The target was a PqqD family protein from an Acidimicrobiia bacterium, or possibly one domain of it. Its site combined a helical surface with neighbouring loops and a little of a strand, and the binder was a 117-residue nanobody.

Target sequence: MTKVGPTAEHLIETEVGGDISLYDPTSERVVVLNATASDIWRLCDGEQTLDEVIDLIAKAYDQRPDEIRPHVTTTIEQFREEGFLVS

Starting nanobody: DVQLVESGGGVVQPGGSLRLSCVASGYTSGINAMGWYRQAPGKEREKVAHIYRSGIAVYADSAKGRFTISRDESKNTVYLQMNSLRPEDTAAYYCRARVKSRNVDYWGQGTLVTVSS

Residues were numbered sequentially along each chain, without an antibody scheme. All structures and binding effects were model predictions, and experiments might show otherwise.

On the target, the nonpolar Leu43, Leu56 and Ala60 lay among charged residues, including Asp39, Arg42, Asp45 and Glu47. The binder's CDR2 initially met the helices, while CDR3 reached Glu47 and the target's N-terminal loop. Each mutant was made from, and compared with, the best design so far, termed the baseline.

The first mutant combined tyrosine 52 to lysine, serine 54 to tyrosine and asparagine 103 to isoleucine, and was predicted to hold the target far more weakly. No reliable pose emerged. Binder Tyr52 had rested against target Arg42, Leu43 and Asp45 and hydrogen-bonded to Asp45 and Gln48, a double role that lysine would probably fill poorly, although the edits were not separated.

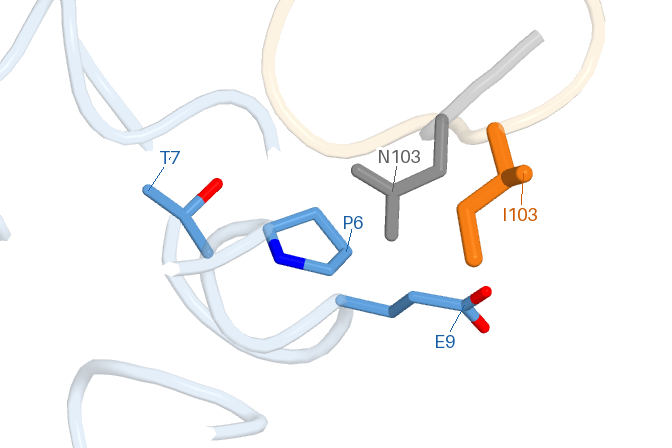
Asparagine 103 to isoleucine is overlaid on the earlier pose, with the old side chain gray, the new one orange and target Pro6, Thr7 and Glu9 blue. Here and below, any dashes link polar atoms that lie close in one sampled model; the text follows the consensus of the predictions, so the two can differ.

Isoleucine 56 to serine with valine 58 to leucine greatly weakened predicted affinity, leaving the binder's placement uncertain. Both original CDR2 residues had touched target Leu56, and the isoleucine also Leu43 and Ala60. A small, polar serine would plausibly leave that patch uncovered.

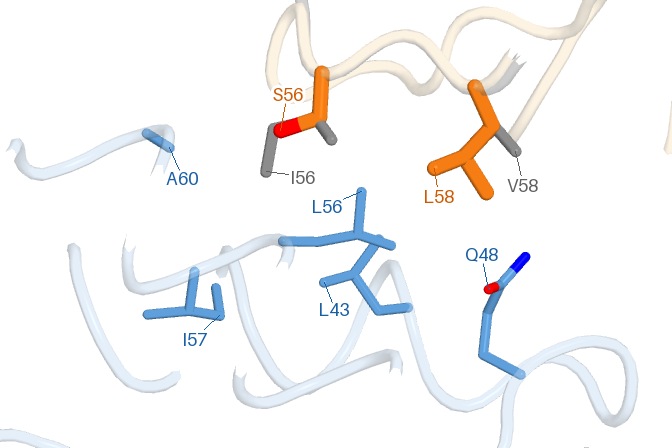
Isoleucine 56 to serine and valine 58 to leucine are overlaid on the earlier pose near target Leu43, Leu56 and Ala60.

Carrying glycine 55 to asparagine, arginine 98 to lysine and asparagine 103 to histidine, the binder improved in modelled binding and became the baseline. In CDR3, Lys98 kept the bonds to target Glu47 and the Asp45 backbone and added packing against Glu47. Binder His103 exchanged contact with target Pro6 for packing and a hydrogen bond at Glu9, while binder Asn55 made no lasting contact. No edit could be credited alone.

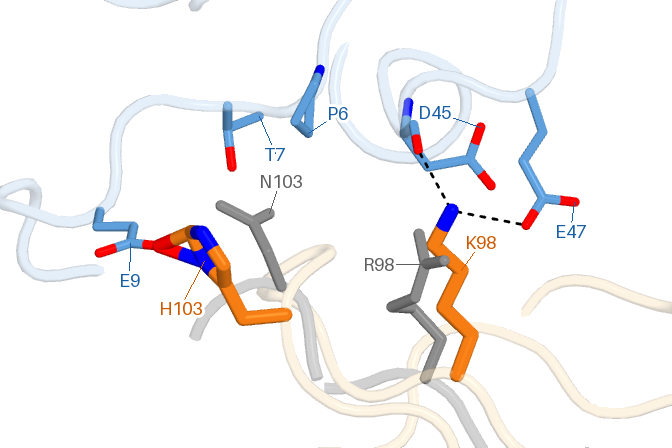
Arginine 98 to lysine and asparagine 103 to histidine appear with target Glu9, Asp45 and Glu47.

Under histidine 50 to phenylalanine and tyrosine 52 to glutamine, the computed interface became far weaker, with no dependable pose. Binder His50 had only grazed target Glu47 and Gln48, so the likelier cause was loss of the tyrosine's broad ring.

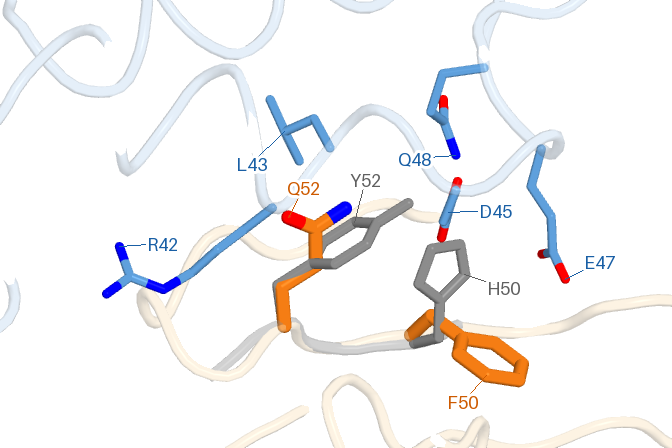
Histidine 50 to phenylalanine and tyrosine 52 to glutamine are overlaid on the earlier pose near target Arg42, Asp45 and Gln48.

Judged against the baseline, serine 54 to asparagine with isoleucine 56 to valine diminished predicted binding. Binder Asn54 gained a hydrogen bond to target Asp39 and contact with Arg42, but the shorter valine no longer reached target Ala60, and binder His103 lost its bond to target Glu9. The losses apparently outweighed the gains.

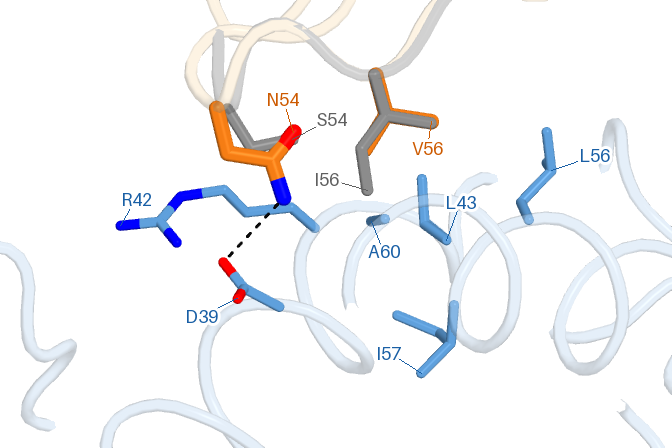
Serine 54 to asparagine and isoleucine 56 to valine appear with target Asp39, Leu43 and Ala60.

With tyrosine 52 to phenylalanine and arginine 96 to asparagine, the target was expected to be held far more weakly. The mutant could not be placed confidently. It lacked both the hydroxyl suited to bonding with target Asp45 and Gln48 and the CDR3 charge that had paired with target Glu47, and either loss could have mattered.

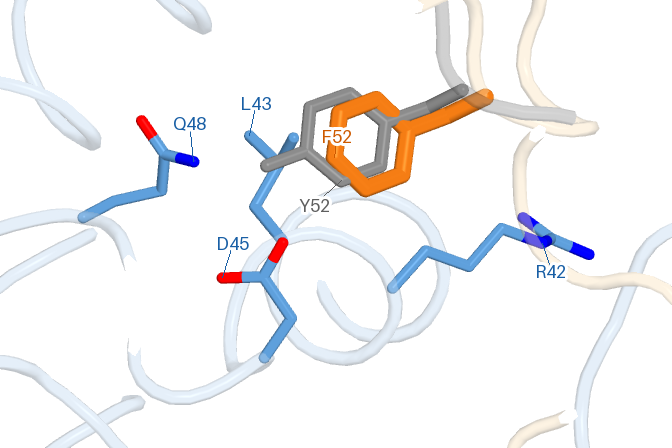
Tyrosine 52 to phenylalanine appears with target Arg42, Leu43, Asp45 and Gln48.

Serine 54 to tyrosine with arginine 96 to tyrosine sharply reduced predicted affinity and gave no trustworthy pose. Tyrosine could not reproduce the arginine's salt bridge to target Glu47, and a bulky ring at binder position 54 may also have fitted poorly.

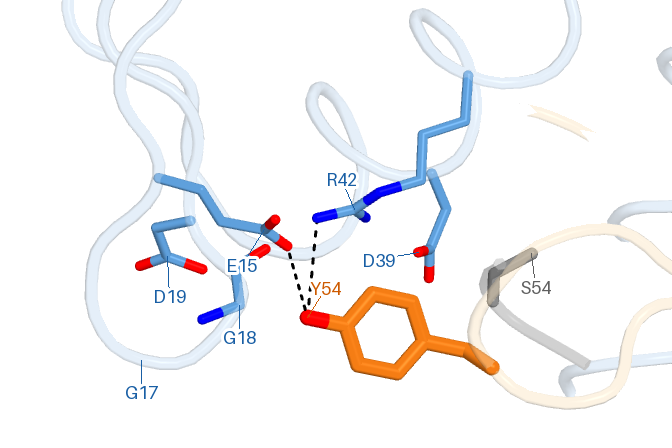
Serine 54 to tyrosine appears with target Glu15, Asp39 and Arg42.

Carrying serine 54 to arginine and valine 58 to asparagine, the binder was impaired in modelled binding. Its Arg54 formed a salt bridge with target Asp39 but approached the like-charged Arg42. Its Asn58 hydrogen-bonded to target Gln48 but set a polar amide against Leu56. Repulsion and the cost of shedding water may have outweighed the new bonds.

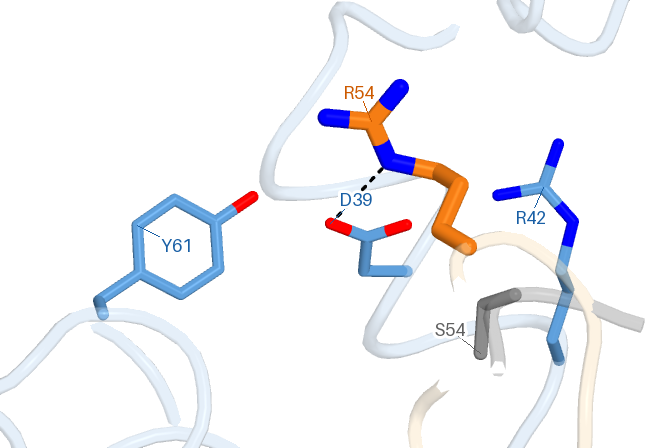
Serine 54 to arginine appears with target Asp39, Arg42 and Tyr61.

Under serine 54 to glutamate and serine 101 to proline, the predicted interface became far stronger, and both edits were carried forward. Binder Pro101 lay against target Glu9, which serine had scarcely reached, and may have stiffened CDR3. Binder Glu54 made no stable contact, but its neighbour Arg53 gained a salt bridge to target Asp39, albeit near Arg42. Binder Ile56 and His103 lost their contacts with target Leu56 and Glu9 respectively, so the contacts only partly explained the gain.

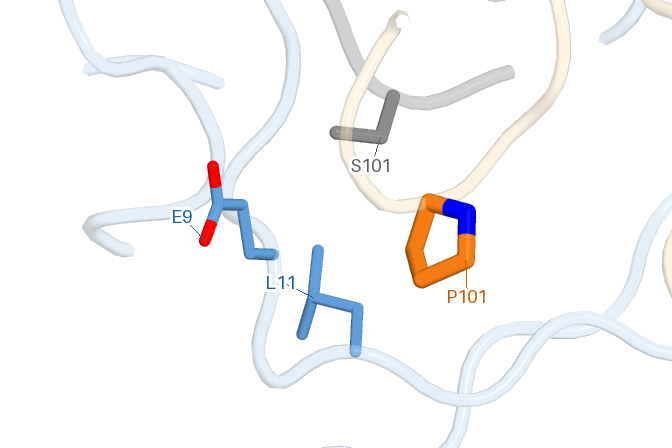
Serine 101 to proline appears with target Glu9 and Leu11.

Against this new baseline, arginine 96 to isoleucine, lysine 100 to tryptophan and proline 101 to tyrosine greatly diminished computed binding. The tryptophan spread across target Glu13, Ile20, Trp41 and Arg42, but CDR3 lost its salt bridges to target Glu47, Glu13 and Glu9. Nonpolar bulk seemed a poor substitute for charge pairing on this acidic surface.

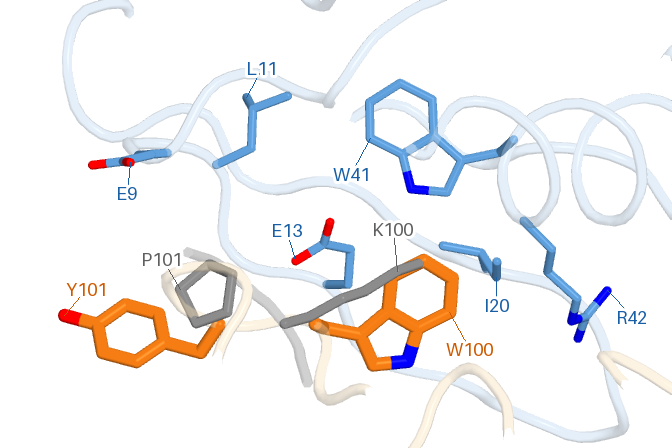
Lysine 100 to tryptophan and proline 101 to tyrosine appear with target Glu9, Glu13 and Trp41.

With lysine 98 to serine and valine 104 to isoleucine, the target was predicted to be held more tightly, and this mutant became the baseline. Neither new residue made a persistent contact, so the lysine's salt bridge to target Glu47 appeared dispensable. Binder His103 gained packing against target Thr7, suggesting that CDR3 had resettled, but the contacts offered no clear explanation.

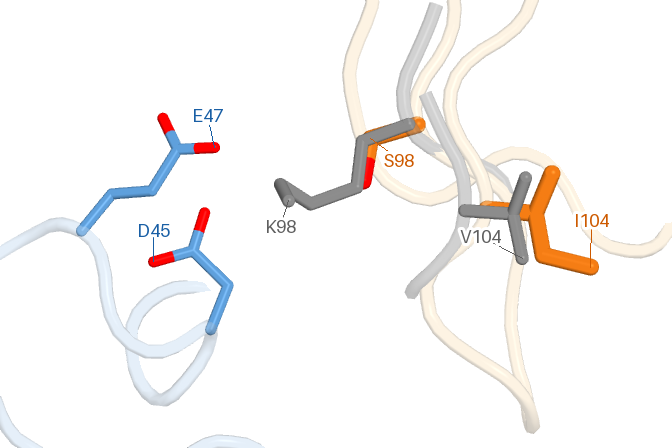
Lysine 98 to serine and valine 104 to isoleucine appear with target Asp45 and Glu47.

Arginine 96 to histidine with proline 101 to tyrosine greatly weakened expected affinity. Histidine, shorter and mostly neutral, lost the bridge to target Glu47, while tyrosine merely brushed the loop around Glu9. Binder Lys100 also lost its bridge to target Glu13. Framework Lys47 paired with target Glu47 instead, evidently without compensating.

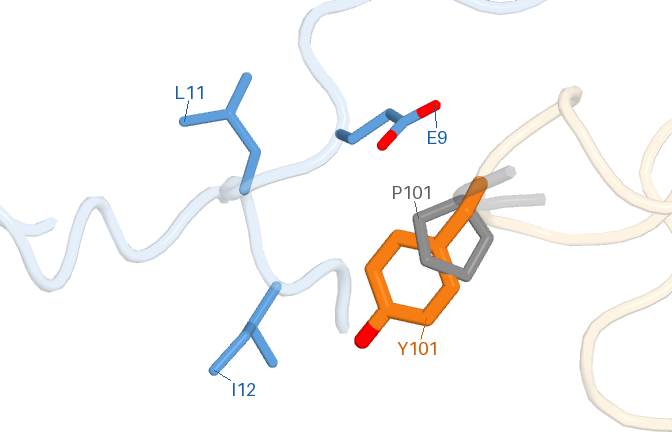
Proline 101 to tyrosine appears with target Glu9, Leu11 and Ile12.

Carrying asparagine 32 to glutamate and alanine 57 to leucine, the binder was severely impaired in predicted binding. In CDR1, Asn32 had hydrogen-bonded to the backbone of target Arg42, whereas glutamate, which lacks the amide donor, found no steady partner. Binder Leu57 remained peripheral, but the adjacent Ile56 lost contact with target Ala60.

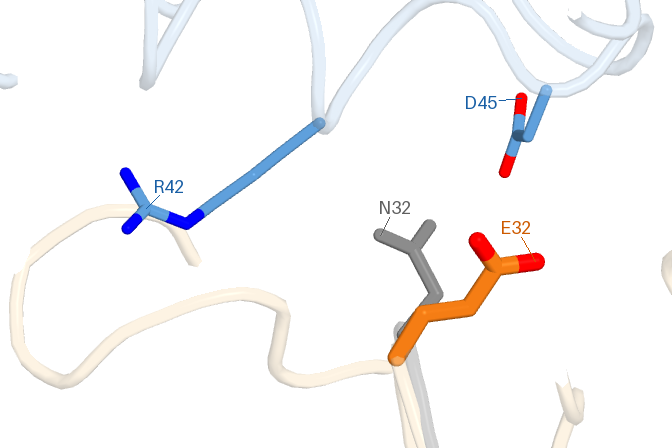
Asparagine 32 to glutamate appears with target Arg42 and Asp45.

Under tyrosine 52 to aspartate, arginine 53 to proline and proline 101 to valine, the modelled interface became far weaker, and no reliable pose remained. The edits removed the central aromatic ring, the charge paired with target Asp39 and the proline against Glu9. The new aspartate may also have repelled target Asp45.

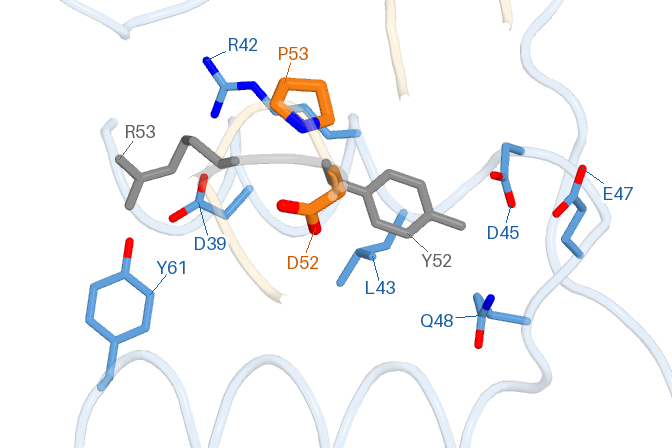
Tyrosine 52 to aspartate and arginine 53 to proline are overlaid on the earlier pose near target Asp39, Arg42 and Asp45.

Relative to the baseline, asparagine 32 to glutamate with isoleucine 56 to lysine conferred much poorer predicted binding and an unresolved pose. Besides removing the amide bonded to target Arg42, it put a charge where isoleucine had covered target Leu43 and Ala60, probably an unfavourable setting for one.

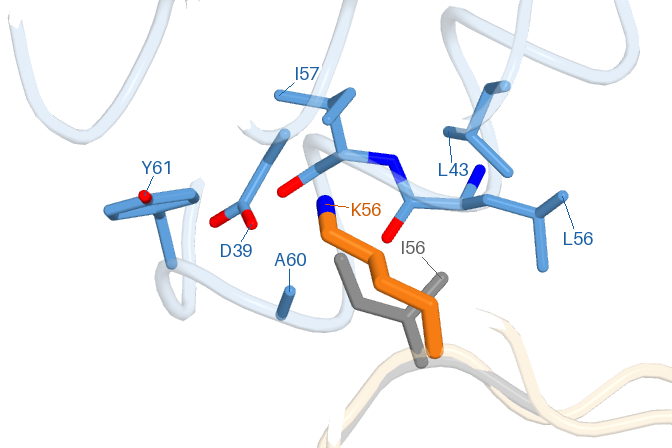
Isoleucine 56 to lysine is overlaid on the earlier pose near target Asp39, Leu43 and Ala60.

With asparagine 55 to threonine and alanine 57 to leucine, the target was expected to be held far more weakly. Binder Asn55 had by then acquired a hydrogen bond to the backbone of target Ala60, which threonine did not keep. Binder Arg53 switched from target Asp39 to Glu15, and binder Ile56 from target Ala60 to Leu56, suggesting that CDR2 had been displaced.

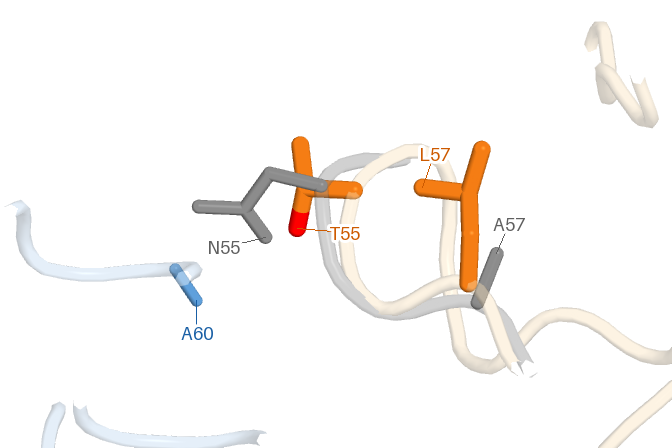
Asparagine 55 to threonine and alanine 57 to leucine appear with target Ala60.

Alanine 57 to valine with histidine 103 to asparagine lowered computed affinity. The histidine had lain against target Pro6 and Thr7, hydrogen-bonding to the latter's backbone and side chain. Asparagine bonded to target Glu13 instead, and binder Pro101 left target Glu9. Since the valine hardly touched the target, a looser grip on this loop seemed the likelier cause.

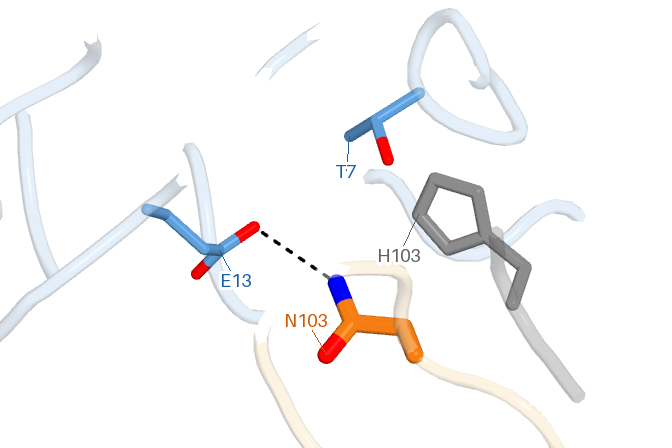
Histidine 103 to asparagine appears near target Thr7 and Glu13, with the old binder overlaid on the new pose.

Carrying tyrosine 52 to glycine and isoleucine 56 to valine, the binder was greatly impaired in modelled binding and had no convincing pose. Both edits withdrew side-chain bulk from around target Leu43, presumably hollowing out the core of the interface.

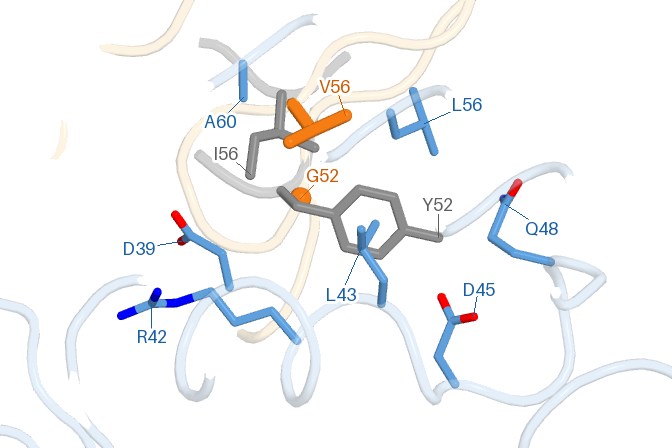
Tyrosine 52 to glycine and isoleucine 56 to valine are overlaid on the earlier pose near target Leu43, Asp45 and Ala60.

Under arginine 96 to methionine, lysine 100 to threonine and proline 101 to glutamine, the predicted interface became far weaker. The salt bridges to target Glu47 and Glu13 disappeared, the glutamine met target Arg42, and the binder shifted. Its Asn32 and Tyr52 lost hydrogen bonds to target Arg42 and Gln48 respectively, suggesting that CDR3 had helped to position the other loops.

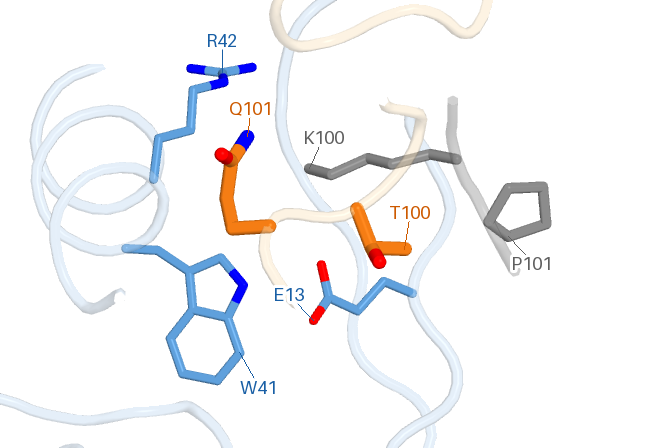
Lysine 100 to threonine and proline 101 to glutamine appear near target Glu13, Trp41 and Arg42, with the old binder overlaid on the new pose.

The best design was therefore the eleventh mutant, which differed from the start by Glu54, Asn55, Ser98, Pro101, His103 and Ile104. Its interface was modelled with confidence, and it was predicted to bind far better than the starting nanobody.

Final sequence: DVQLVESGGGVVQPGGSLRLSCVASGYTSGINAMGWYRQAPGKEREKVAHIYRENIAVYADSAKGRFTISRDESKNTVYLQMNSLRPEDTAAYYCRASVKPRHIDYWGQGTLVTVSS

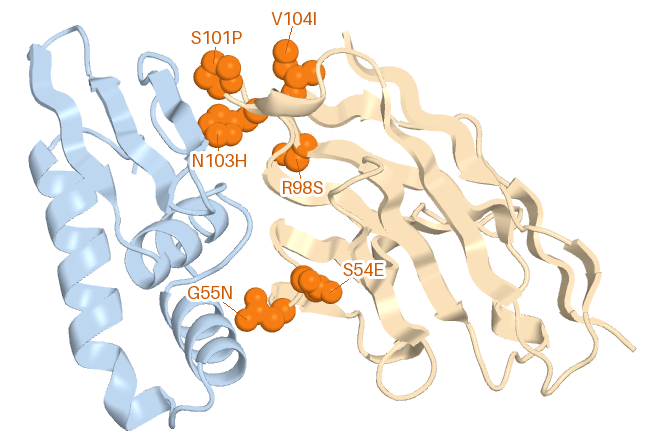
The final complex is shown with the target pale blue, the binder pale orange and side chains differing from the start as orange spheres.

Overall, the predictions favoured a binder with Tyr52 offering a ring and hydroxyl to target Arg42, Leu43, Asp45 and Gln48, and with aliphatic Ile56 and Val58 covering the target's Leu43, Leu56 and Ala60. Around this core they favoured positive side chains, with binder Arg53, Arg96 and Lys100 paired to target Asp39, Glu47 and Glu13 respectively. Binder Asn32 and Asn55 supplied amides for bonding to the target backbone, and Pro101 and His103 fitted the target's N-terminal loop, whereas binder positions 54 and 98 needed no direct contact. Because edits always came in combination, these assignments remained inferences. With that caution, the predictions argued against replacing the binder's Tyr52 or Arg96, shortening its Ile56 or making it polar, enlarging its Ala57, placing glutamate at its position 32, or trading the charges at its positions 96 and 100 for nonpolar bulk.